Target, cysteine-rich KTR: MDIIPFENTWPYDKIGEDIYINECPYCGTRNILTAMKVKDLEWAKEEIKTYINMPCCHKRMHIVFADEDYLWTTEPLRRRERKA

Starting design, a 93-residue minibinder: SKLRRMDMIAIWIDKNGEELIFEVPLEYYVSKSGIVENPIAEIFENGVLIERKILKAKTPMELFNVLEDFIEDFGDRNGLKDMELYAVRRKHQ

The site centres on an exposed strand near the target's N-terminus. Binder L85, A87 and R89 form backbone hydrogen bonds with target F6, I4 and D2, respectively. Alongside, the binder's helix rests against target F6 and W10, and its first strand reaches target D69 and Y70. All structures and binding effects here are computed, not measured.

R4L, in the binder's first strand, likely makes a better binder than the starting design. Leucine replaces a salt bridge to target D69 with packing, and the pose shifts. Binder K2 takes over the bridge, Y28 hydrogen-bonds to target Y70, and P60 meets target W10, so the benefit may come from the rearrangement. This variant becomes the incumbent, the best design so far and the basis for further mutation.

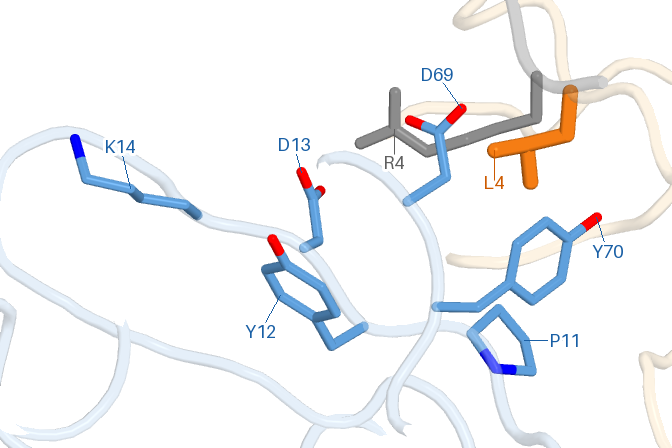
R4L near target P11, D13, D69 and Y70, with the old side chain gray, the new one orange and target residues blue. Each close-up shows one of several predicted models, with close polar atoms joined by dashes; the text goes by what most predictions agree on, which may be fewer bonds.

With T59I, predicted binding goes down sharply. The loop threonine only grazes target E23 and R30, and the variant cannot be placed reliably on the target, so contacts do not explain the loss.

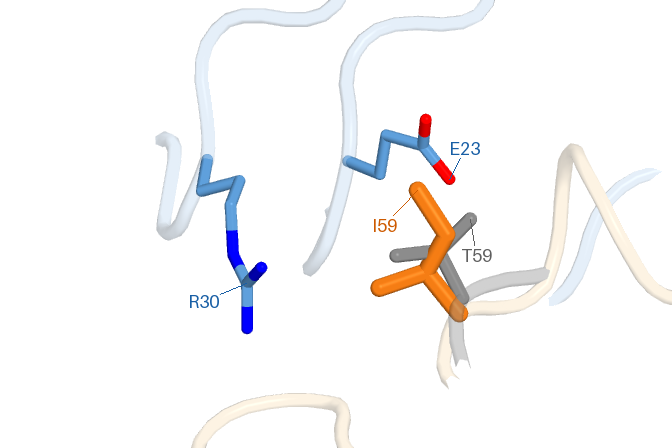
T59I, overlaid on the earlier pose, beside target E23 and R30.

I54V+P60D, placed in the incumbent, shifts predicted binding favorably. Position 54 makes no lasting target contact. In the helix, D60 keeps proline's packing on target W10, adds target P11, and forms a backbone hydrogen bond with target E23 despite their like charges. Binder G34 also bonds to target R30. Neither mutation is isolated, and both carry forward.

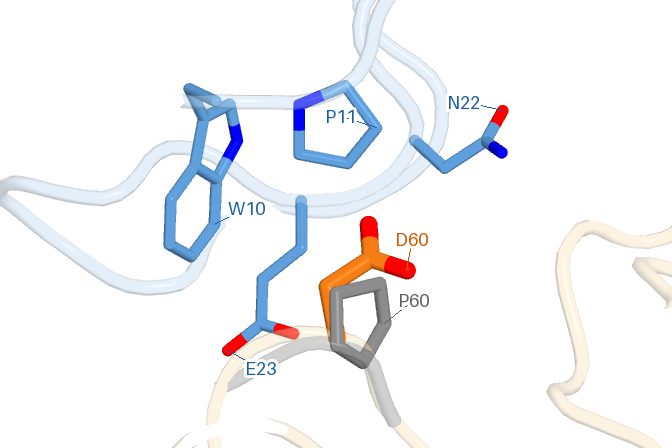
P60D among target W10, P11, N22 and E23.

As for L4R+A87P, modelled binding suffers. The restored arginine packs against target P11 and pairs with target D13. P87 touches target P5, F6, T9 and W72, but the backbone bonds from binder 87 to target I4 and binder R89 to target D2 disappear. Proline lacks an amide hydrogen, making disrupted strand pairing a plausible cause.

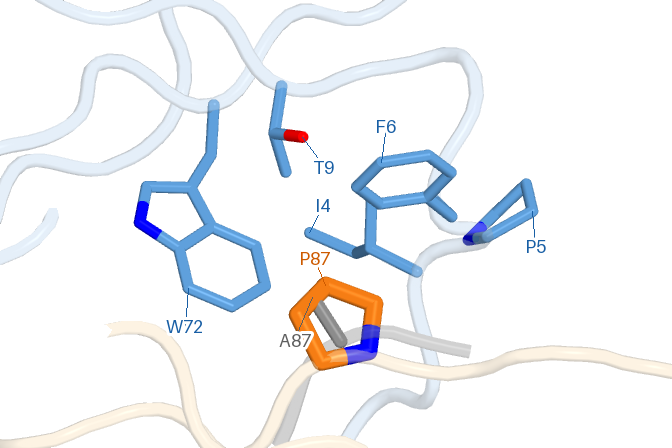
A87P beside target I4, P5, F6, T9 and W72.

E84Q+R89K appears to have no effect on predicted binding. Strand position 84 gives up only a marginal contact with target R80. In the terminal loop, lysine preserves arginine's salt bridge to target E47, backbone bond to D2 and packing against F65 and W72, as suits another long, positive side chain. The incumbent stays.

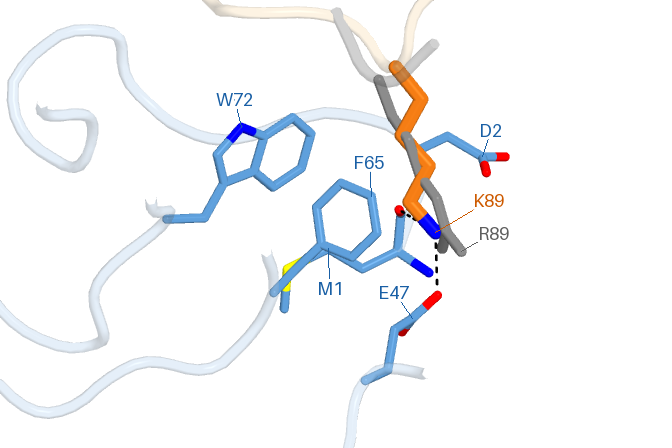
R89K among target D2, E47, F65 and W72.

T59E+L85R is predicted to make a far poorer binder. E59 brings negative charge near target E23. R85 gains a salt bridge to target E7 but loses leucine's packing and backbone bond with target F6. Repulsion, a loosened strand or both could be responsible.

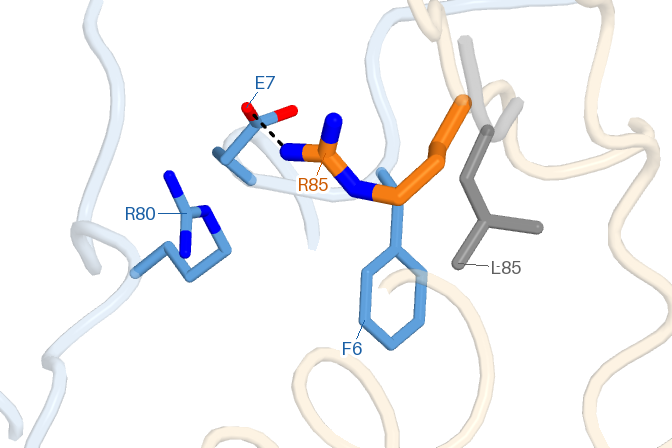
L85R near target F6, E7 and R80.

With M6F+G34Q, computed binding goes down. The binder's new phenylalanine still touches target F6 and Y70 but trades T9 for P11. In the third strand, Q34 loses glycine's backbone bond to target R30. Binder K2 and Y28 also release target D69 and Y70, suggesting that added bulk disturbs neighbouring contacts.

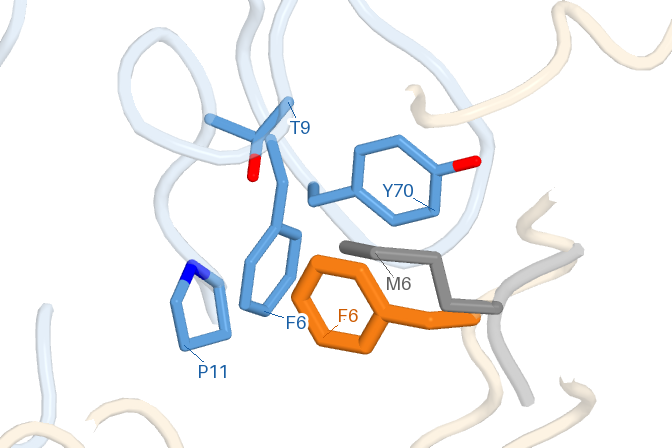
M6F among target F6, T9, P11 and Y70.

D60E+E72D leaves predicted binding where it was. Both helix positions remain acidic. E60 retains target P11 and the backbone bond to E23 while losing W10, and D72 turns a glancing contact with target R80 into a salt bridge. These changes may offset one another, and neither is kept.

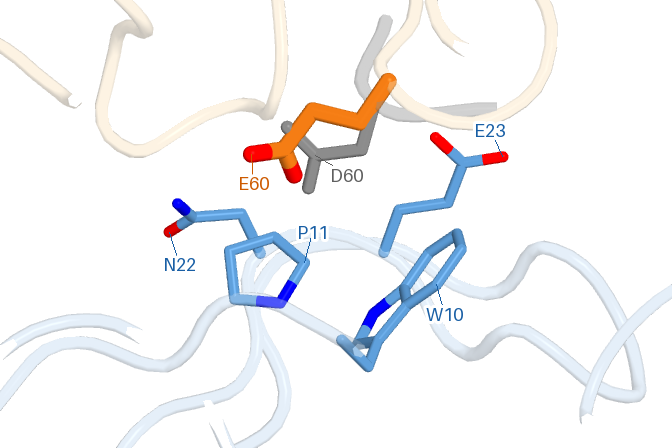
D60E beside target W10, P11 and E23.

In the case of R5V+M83Y, modelled binding is unaffected. Strand residue V5 gains a backbone bond to target D69, which arginine only brushes. In a binder loop, Y83 lies against target R82, giving up methionine's packing and backbone bond with target R80. The incumbent stands.

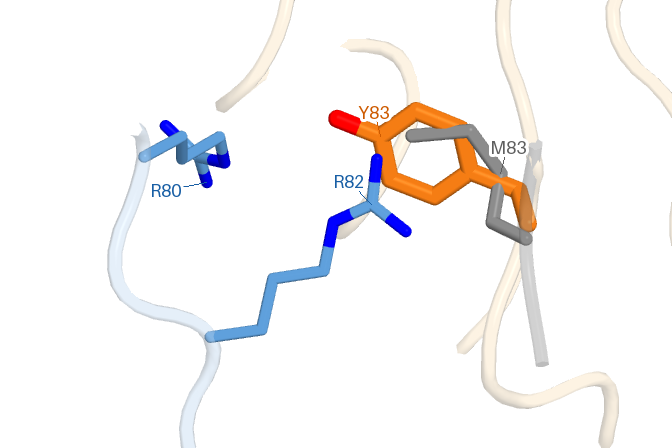
M83Y near target R80 and R82.

L85F+Y86W appears to impair predicted binding severely. Binder L85 and Y86 cover target I3 through F6, whereas the larger aromatics make almost no contact. The pose shifts, and the backbone bonds to target D2, I4 and F6 all vanish. New salt bridges from the helix to target R78 and R80 apparently cannot replace this pairing.

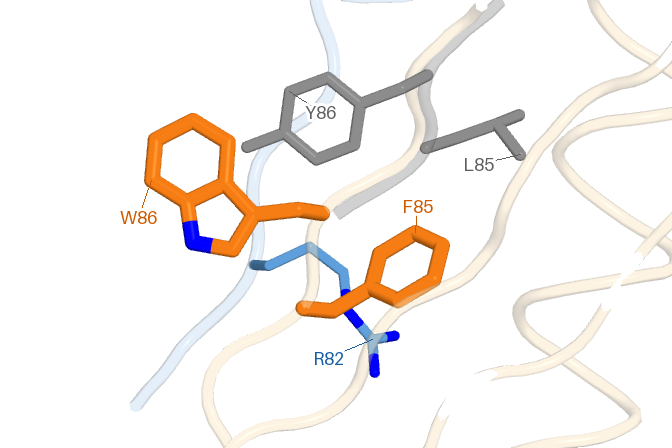
L85F+Y86W near target R82, with the old binder overlaid on the new pose.

T59K+V88A is expected to bind on par with the incumbent, which stays. K59 packs against target R30, though their like charges may cancel any benefit. Strand position 88 only skims target D2, I3 and W72 with either side chain.

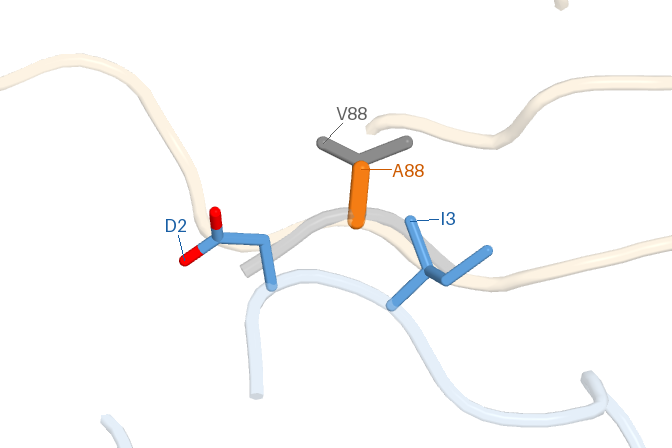
V88A beside target D2 and I3.

With A87Q, predicted binding drops. Glutamine keeps the backbone bond to target I4, hydrogen-bonds to target T9 and packs against T9 and Y70, while binder M6 loses its own contact with T9. The larger polar side chain may crowd a space that alanine leaves for its neighbour.

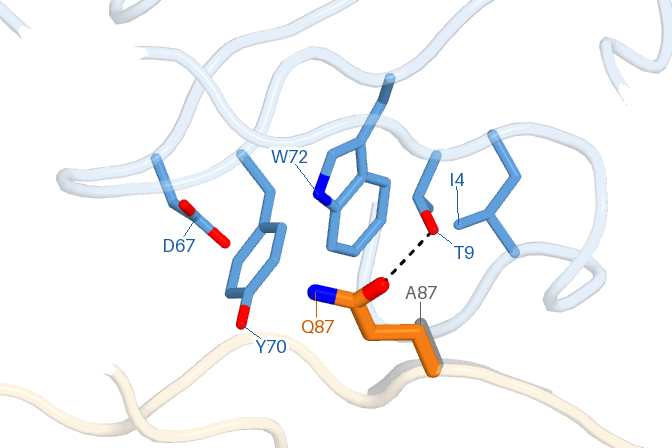
A87Q among target I4, T9, Y70 and W72.

T59W+R90K shifts computed binding unfavorably. Tryptophan settles against target E23 and R30, while loop residue K90 touches target M1 in place of arginine's salt bridges to target D67 and D69. The pose moves, and the backbone bond to target F6 passes from binder L85 to A87. Either mutation could drive this altered pairing.

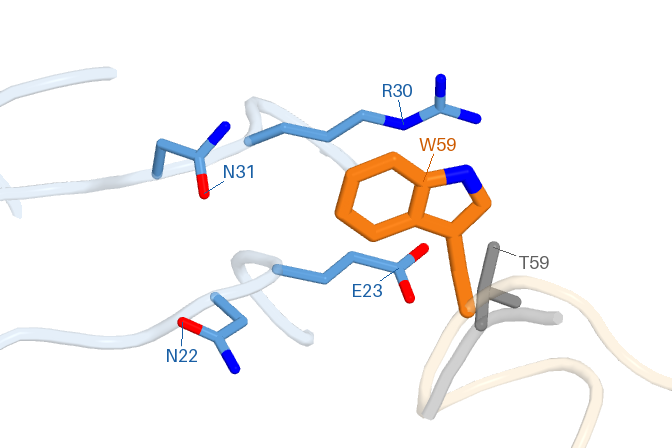
T59W near target N22, E23, R30 and N31.

As for L4R+P25S, predicted binding improves, and both mutations carry forward. Arginine keeps leucine's packing on target D69 and adds target P11 and a salt bridge to D13. Binder R5 and F64 gain contacts with target D69 and Y70, respectively, while position 25, in the second strand, has no stable partner. Arginine now sits differently than at the start, which may explain the reversal, although serine could contribute indirectly.

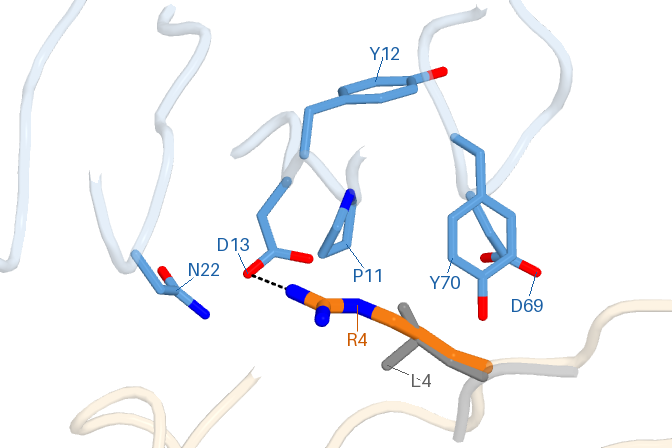
L4R among target P11, D13, D69 and Y70.

M8I+Y86Q appears to impair modelled binding. Strand position 8 still contacts target F6, but glutamine scarcely reaches target I3, I4 and P5, where tyrosine lies. Binder E72 also loses its bridge to target R80. Reduced packing is a plausible cause, though isoleucine may share the blame.

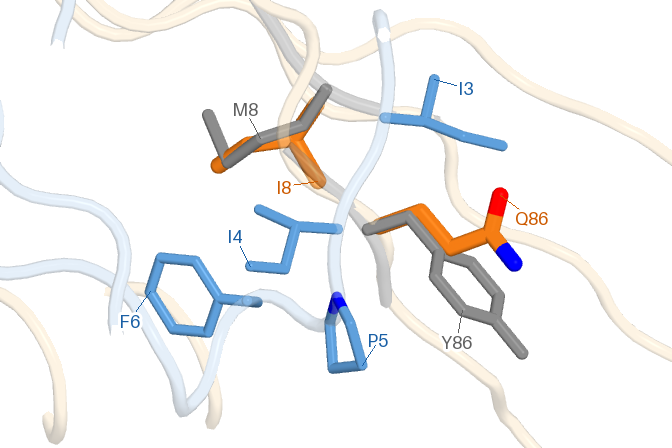
M8I+Y86Q beside target I3, I4, P5 and F6.

E68D is predicted to bind on par with the incumbent and is not kept. The shorter helix side chain leaves target F6 and the like-charged E7 to form a salt bridge with target R80, apparently an even trade.

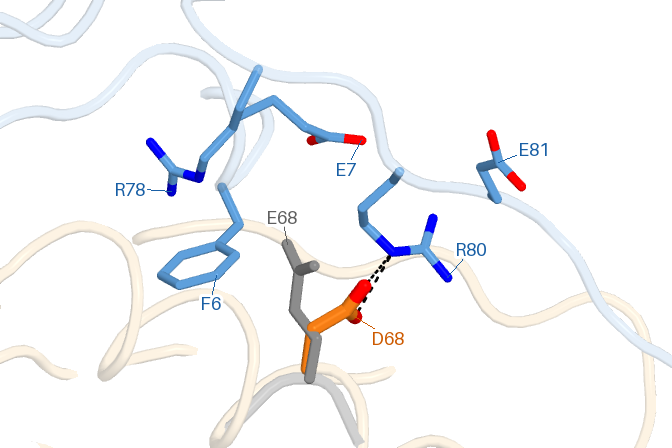
E68D near target F6, E7, R78 and R80.

With Y86E, computed binding stays put, and so does the incumbent. Glutamate loses target P5 but still lies against I3 and I4. An aromatic ring therefore seems dispensable here, provided some packing survives.

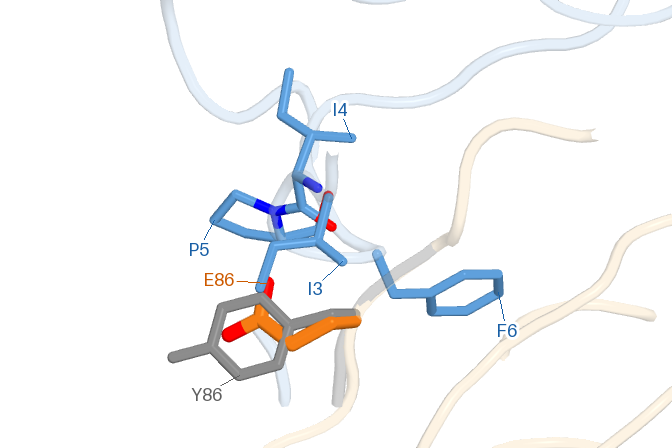
Y86E beside target I3, I4 and P5.

M6Y shifts predicted binding unfavorably. Tyrosine keeps methionine's contacts with target F6, T9 and Y70 and adds hydrogen bonds to the latter two. However, binder R4 and R5 lose contacts with target D69, and binder Y28 loses its bond to target Y70. As with phenylalanine, a rigid ring may fit at its neighbours' expense.

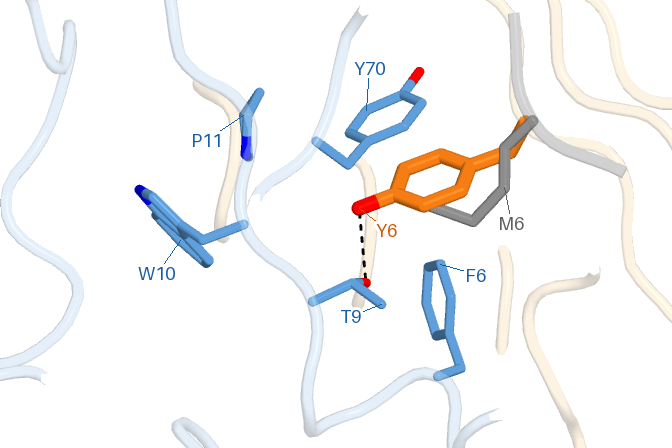
M6Y among target F6, T9, P11 and Y70.

The best design overall carries P25S+I54V+P60D, with arginine restored at position 4. It is predicted to bind far better than the start, through a confidently modelled interface.

Final sequence: SKLRRMDMIAIWIDKNGEELIFEVSLEYYVSKSGIVENPIAEIFENGVLIERKVLKAKTDMELFNVLEDFIEDFGDRNGLKDMELYAVRRKHQ

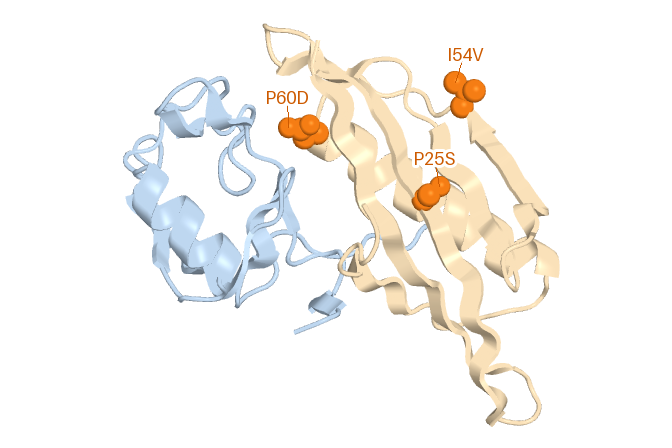
The final complex, with the target pale blue, the binder pale orange and side chains that differ from the start as orange spheres.

The predictions favor, above all, a binder whose positions 85, 87 and 89 pair with the backbone of target F6, I4 and D2. Suitable side chains are leucine at 85, small alanine at 87, arginine or lysine at 89, and one at 86 that packs along the target strand, as tyrosine and glutamate do. Around this pairing, flexible binder M6 joins M8, M61, F64 and L67 in a hydrophobic patch over target F6, W10 and Y70. At the edges, the favored arrangement has binder R4 near target D13, R90 near target D69, and aspartate or glutamate at 60 beside target P11.

The predictions argue against aromatics at binder position 6, isoleucine at 59 and glutamine at 87. Less certainly, because they come with other mutations, proline at 87 and bulkier residues at 85 are also best avoided. An added contact tends not to pay when it displaces the strand pairing or the contacts around it.